Interviewer: The target is the DUF3168 domain-containing protein from Coriobacteriia: MRLNAQAVVRAHLAAELPDAEVGVKVPNPRPPSFVLVQREGGSMKDAYRDGPGIGVTCWGQTEAKAYDLAERASRAMLSLERVPGVASVAEEALRSDPDPEDSSPRWYGSYTLVTYQINS

The starting nanobody, numbered sequentially along its chain: QVQLVESGGGSVQAGGSLRLSCAASGSISSFALMAWFRQAPGKGREGVAVISSNGYYADAVKGRFTISQDNAKNTLYLQMNSLKPEDTAMYYCAAVRDLGEGVPGLSPSSYDYWGQGTQVTVSS

Co-folded model of the target and the binder:
């Protein structure tokens, strides 16, 4: 069975970023510090491993606060190798990504994981 | 049926140190998150420190307080240095087995299990 990488990442980031709400959907109203975790594709690498792509979007009240949250999220993402079922994490991008709705400060990180199947 | 029991509170003069302990009746590795909260008179419970890879701290205590744990002893610790009168409060240990969506780990609403608290009093 394929590991639910989105759920695993959300839970990990929620524990590592206690100053922010971390979710898989943006609530209305959006909290001032919020982290969105979404699976952005990826496919099985072989019978034992999956290769999910994960996007992490961080909002803050200012550009500096959004960047600080995104930087801490990046470090938390790279520590996912310590989580059962996650073999590796690579950061593909980290960029400024102002909210298209209202130009609110936000930063986006793109990650590729290698995960093991849940058959143990 | 998890029990959390705090100890190590007491009275100390400003500039002093205390170490709080929170003993758990079950394995603390079964919790997704543990934290210290405090409640001063006339205020709500506020997050002080959350056990994460490097520890996360409220701004008011950064650089002065250190959260840590010992899984073999099933104990969470809070080392409090350079104590100030505004640190006077009842200190609570809190834990949750599964992190839900909706609220941050510094929010009391994220935690299901609570100790009875230990009083810390810091005099001028």

Designer: Every structure and outcome here is a computed prediction, not a measurement.

Interviewer: Is S53N/G100T/G105Q predicted to out-bind the starting design?

Designer: No, it falls far short, with no reliable pose. In the starting nanobody, CDR2's S53 hydrogen-bonds to target E16. In CDR3, G100 grazes target R10 and G105 makes a backbone hydrogen bond with target P18. No single substitution can be blamed.

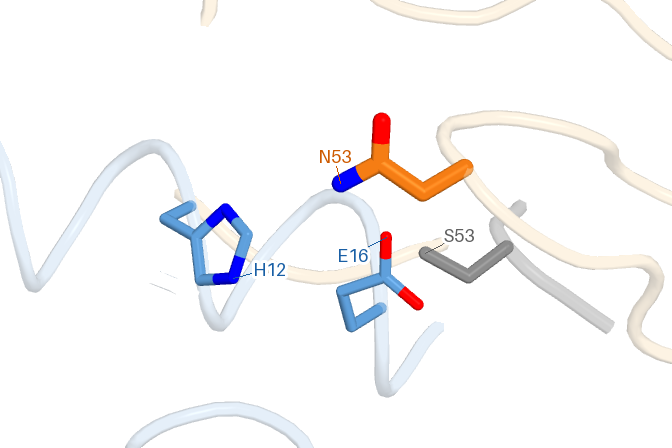
S53N on the earlier pose near target H12 and E16, with the old side chain gray, the new orange and target residues blue. These views use one predicted model apiece and draw its polar contacts as dashes; the text goes by what most predictions agree on, which may be fewer bonds.

Interviewer: In which direction does S52Y/S53N/Y56K push predicted binding?

Designer: Sharply downward, with no dependable placement. These CDR2 positions originally cover target E16, through S52 and S53, and target P18 and D19, through Y56. Crowding or lost packing could be responsible.

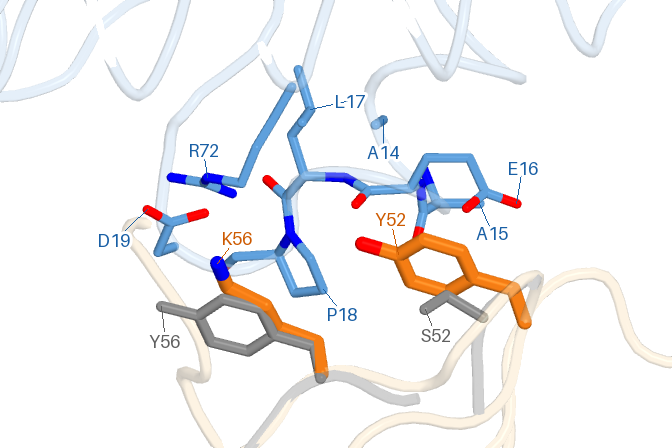
Y56K and S52Y on the earlier pose around target E16, P18 and D19.

Interviewer: Your predicted verdict on Y56N: tighter, looser or the same?

Designer: Much looser, and the pose becomes uncertain. Tyrosine's ring lies against target P18 and D19. Aromatic rings pack well on proline, and small, polar asparagine probably cannot replace that surface.

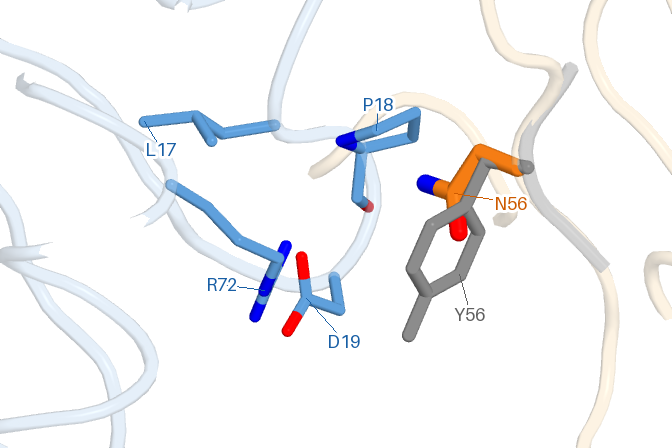
Y56N on the earlier pose near target P18 and D19.

Interviewer: Any predicted binding penalty from S53Y/L99D/G100D?

Designer: Yes, a large one, with no credible pose. Besides altering the serine at target E16, this candidate replaces CDR3's L99, which rests on target A14 and A15. Aspartate plausibly suits those helix alanines poorly, but its effect isn't isolated.

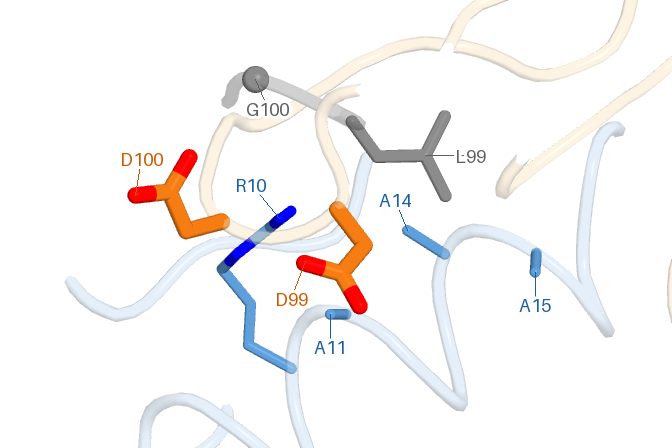
L99D and G100D on the earlier pose along target R10, A14 and A15.

Interviewer: Can P104I beat the starting design in the predictions?

Designer: Yes, and it becomes the current lead. This CDR3 position contacts target A20 and E21 before and after. Elsewhere, nanobody S52 gains a hydrogen bond to target E16 and contact with A15, while nanobody Y56 gains a hydrogen bond to target D19. Replacing rigid proline may let the interface settle while keeping a nonpolar contact.

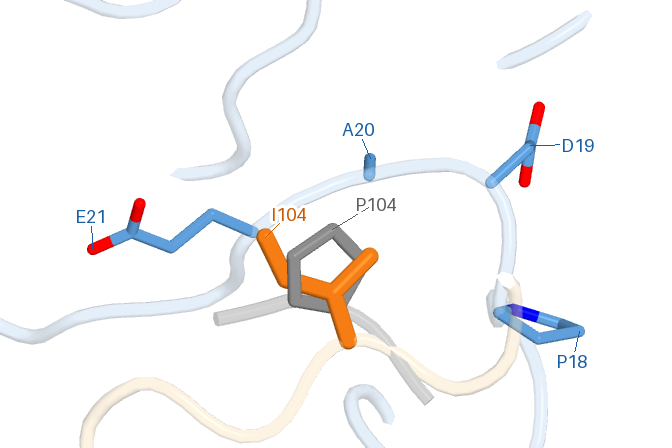
P104I beside target A20 and E21.

Interviewer: Which way does G100S move expected binding?

Designer: Upward, so it joins P104I in the current lead. Serine, like glycine, only brushes target R10, so contacts don't explain the gain. It might make CDR3 less floppy.

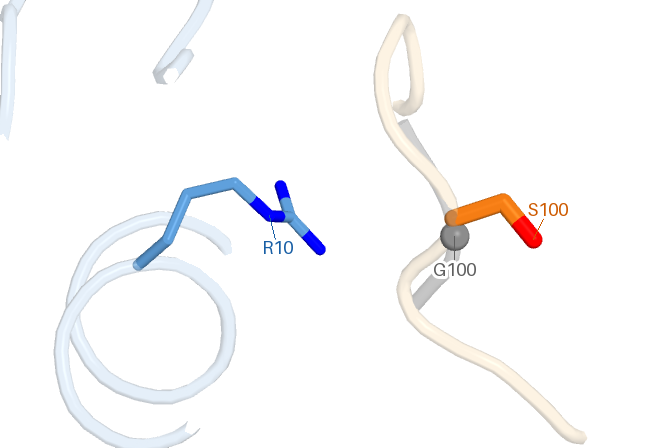
G100S beside target R10.

Interviewer: Is G102R modelled as tighter, looser or the same?

Designer: Looser, so the lead stays. This CDR3 glycine skims target E21. Arginine could in principle pair with that glutamate, but here it finds no stable contact with the target.

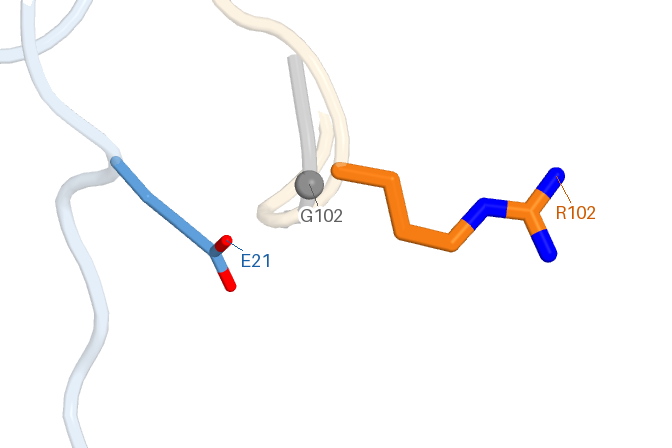
G102R near target E21.

Interviewer: Does I104R carry a predicted penalty?

Designer: Yes, and it is dropped. Arginine keeps isoleucine's contacts with target A20 and E21 and adds a hydrogen bond to the target's D19 backbone. However, nanobody L99 leaves target A15, and the bond to target R10 passes from L99 to S100. The extra bond may not repay that rearrangement.

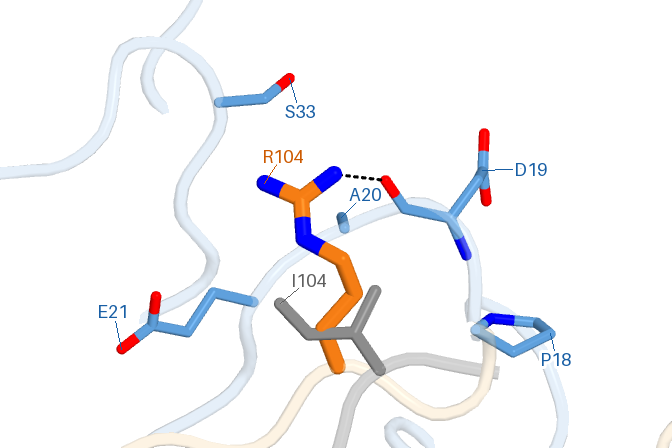
I104R beside target D19, A20 and E21.

Interviewer: Is Y56R expected to outdo the current lead?

Designer: No, it falls well short, without a trustworthy pose. A positive charge looks attractive beside target D19, but apparently cannot compensate for losing the ring against target P18.

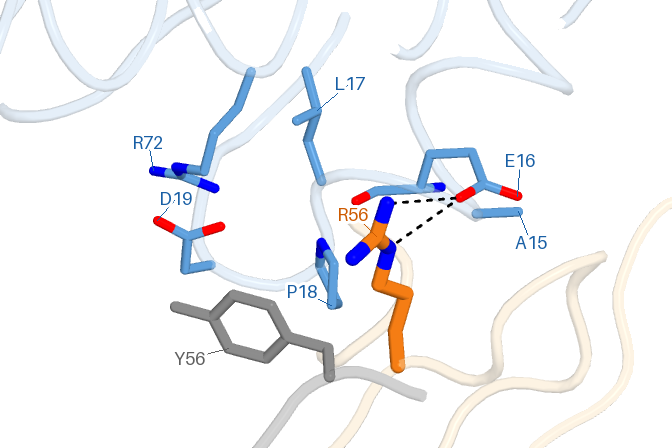
Y56R on the earlier pose near target P18 and D19.

Interviewer: Where does S53V send predicted binding?

Designer: Steeply downward. Valine lacks the hydroxyl that bonds to target E16, and it touches target H12, R82 and V83 as the pose shifts. Nanobody Y56 now bonds to E16 but leaves D19, and nanobody V50 loses target P18. The serine probably helps set the docking position.

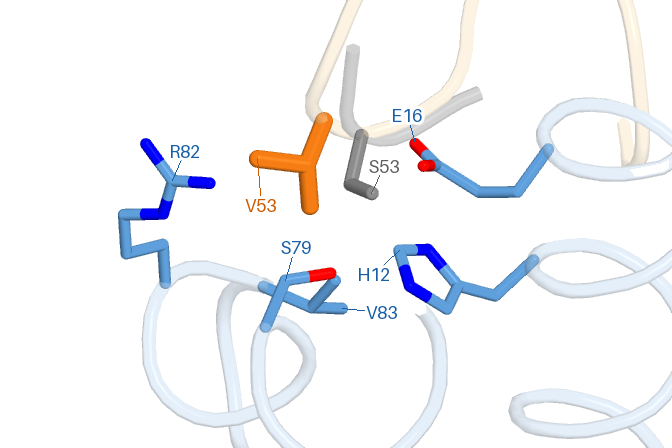
S53V near target H12, E16, R82 and V83, with the old binder laid onto the new pose.

Interviewer: And the computed verdict on L99F?

Designer: Far looser. Leucine fits against target A11, A14 and A15. Phenylalanine keeps the backbone bond to target R10 and leans on that residue, but loses all three alanines. The pose moves, and even a new salt bridge from nanobody D98 to R10 doesn't rescue it. The ring is probably too bulky for this patch.

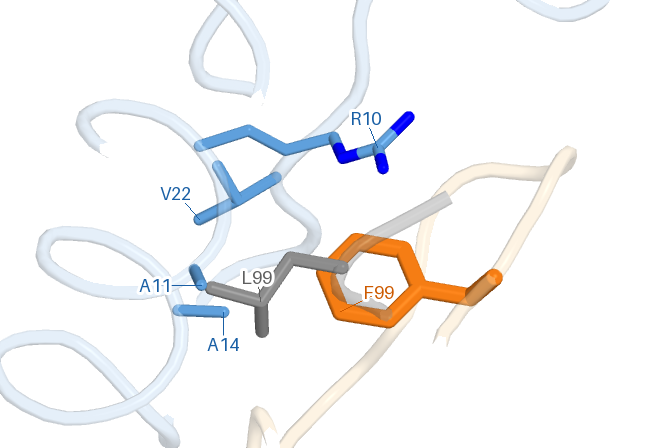
L99F near target R10, A11 and A14, with the old binder laid onto the new pose.

Interviewer: Any expected cost from S52D?

Designer: Yes, a heavy one, with no convincing placement. The lead's serine touches target A15 and hydrogen-bonds to E16. Aspartate would put one negative charge beside another, probably causing repulsion.

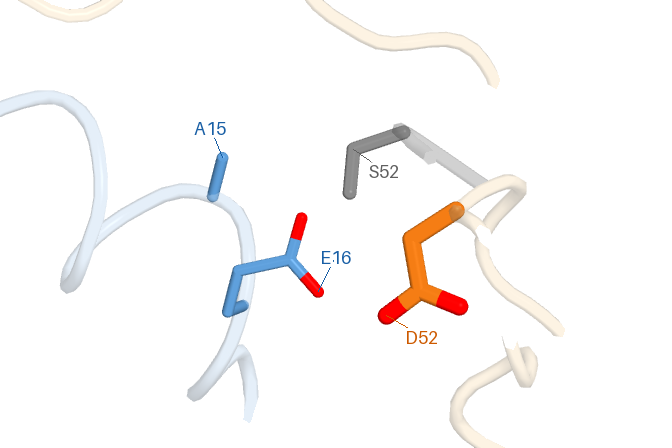
S52D on the earlier pose beside target A15 and E16.

Interviewer: Could S52F surpass the current lead in predicted binding?

Designer: No, it falls far behind, and its pose is unresolved. Phenylalanine removes the hydroxyl that bonds to target E16 and adds considerable bulk. Taken with aspartate, this suggests the position needs something small and neutral.

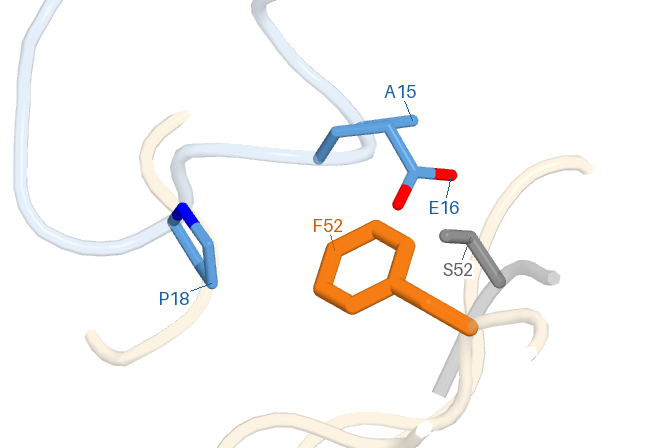
S52F on the earlier pose near target A15, E16 and P18.

Interviewer: In which direction does L99E take modelled binding?

Designer: A long way down, with no reliable pose. Although target R10 is close, leucine's side chain lies on the target's alanines, where a charge is probably costly. Taken with phenylalanine, this suggests both shape and nonpolar character matter.

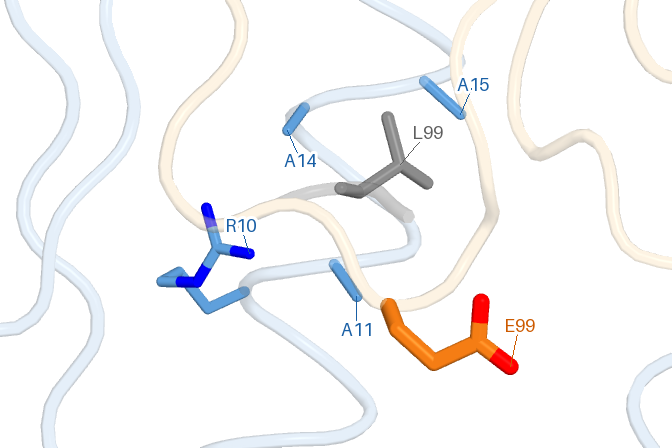
L99E on the earlier pose along target R10, A11, A14 and A15.

Interviewer: Tighter, looser or unchanged for G105F, by prediction?

Designer: Much looser, and the docking is uncertain. Glycine's backbone bonds directly to the backbone of target P18. Such a close approach may leave no room for a side chain, or require a bend that glycine makes most easily.

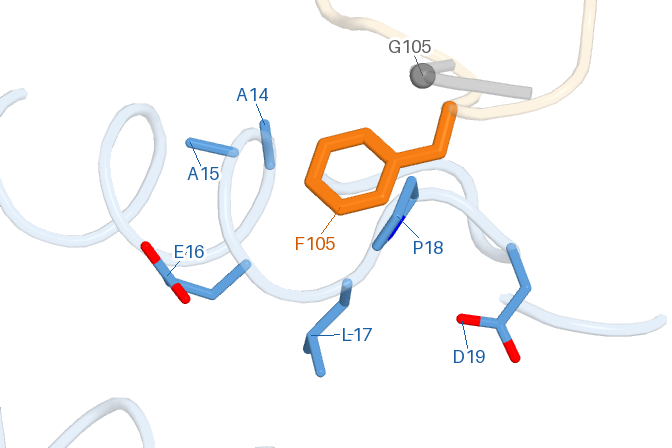
G105F on the earlier pose near target P18 and D19.

Interviewer: Is there a computed penalty for Y56L/E101N/L106R?

Designer: Yes, a severe one, with no dependable pose. In the lead, Y56 and CDR3's L106 both cover target P18 and D19, L106 also bonds to P18's backbone, and E101 rests on target R10. Losing the tyrosine fits the earlier results, but the three effects can't be separated.

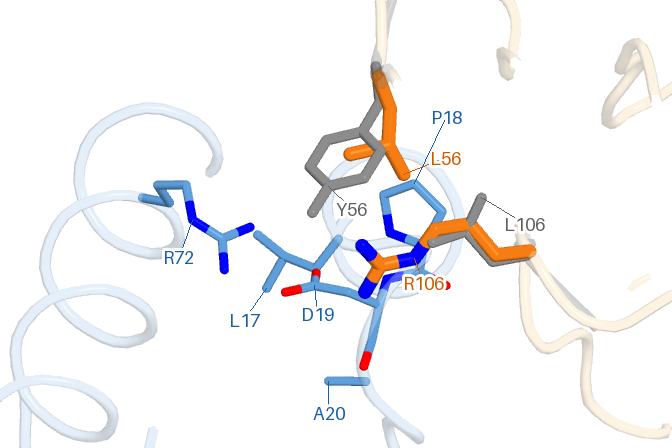
Y56L and L106R on the earlier pose around target P18 and D19.

Interviewer: Is D98E/S100Q/G102R predicted to out-bind the current lead?

Designer: Yes, and it takes over. Nanobody Q100 makes a backbone hydrogen bond to target R10, which serine only brushed. E101 also gains one, while L99 loses its own and leaves target A15. Nanobody R102 now forms a salt bridge with target E21 and lies against P27. Position 98 has no lasting target contact before or after. Since G102R alone does worse, its companions may help position the arginine, but none earns individual credit.

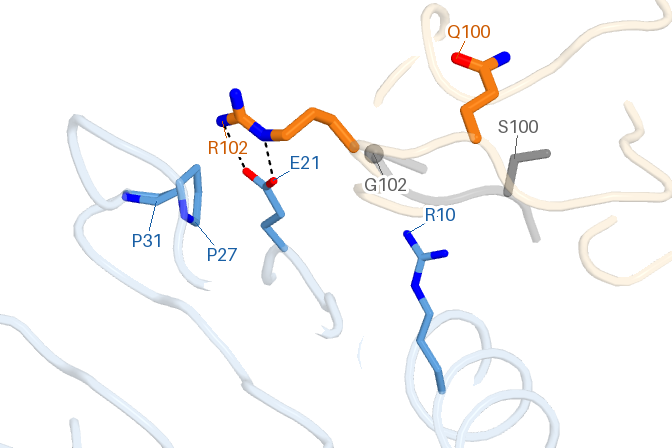
G102R and S100Q near target R10, E21 and P27.

Interviewer: Which design is best overall?

Designer: That one, carrying D98E/S100Q/G102R/P104I. It has a confidently modelled interface and is predicted to bind far better than the start.

Its sequence is: QVQLVESGGGSVQAGGSLRLSCAASGSISSFALMAWFRQAPGKGREGVAVISSNGYYADAVKGRFTISQDNAKNTLYLQMNSLKPEDTAMYYCAAVRELQERVIGLSPSSYDYWGQGTQVTVSS

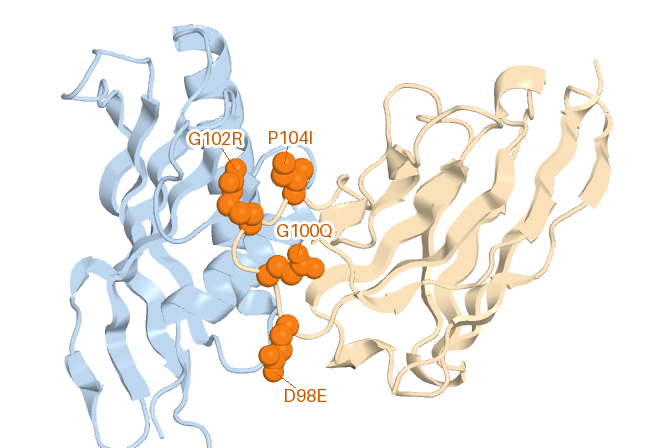
The final complex, with the target pale blue, the binder pale orange and side chains that differ from the start as orange spheres.

Interviewer: What does this target want from a binder?

Designer: The predictions favor small, neutral, polar serines at nanobody positions 52 and 53 beside target E16, and tyrosine at 56 over the target's P18–D19 loop. In CDR3, they favor leucine at 99 on the target's alanine-rich helix, isoleucine at 104 against target A20 and E21, and glycine at 105, which joins L106 in backbone bonding to target P18.

The room for improvement appears to lie in CDR3, where the E98, Q100 and R102 combination accompanies bonds to target R10 and E21. The predictions argue against bulk or negative charge at 52 and 99, losing the hydroxyl at 53 or the ring at 56, a large side chain at 105, and adding a charge merely because its opposite sits nearby.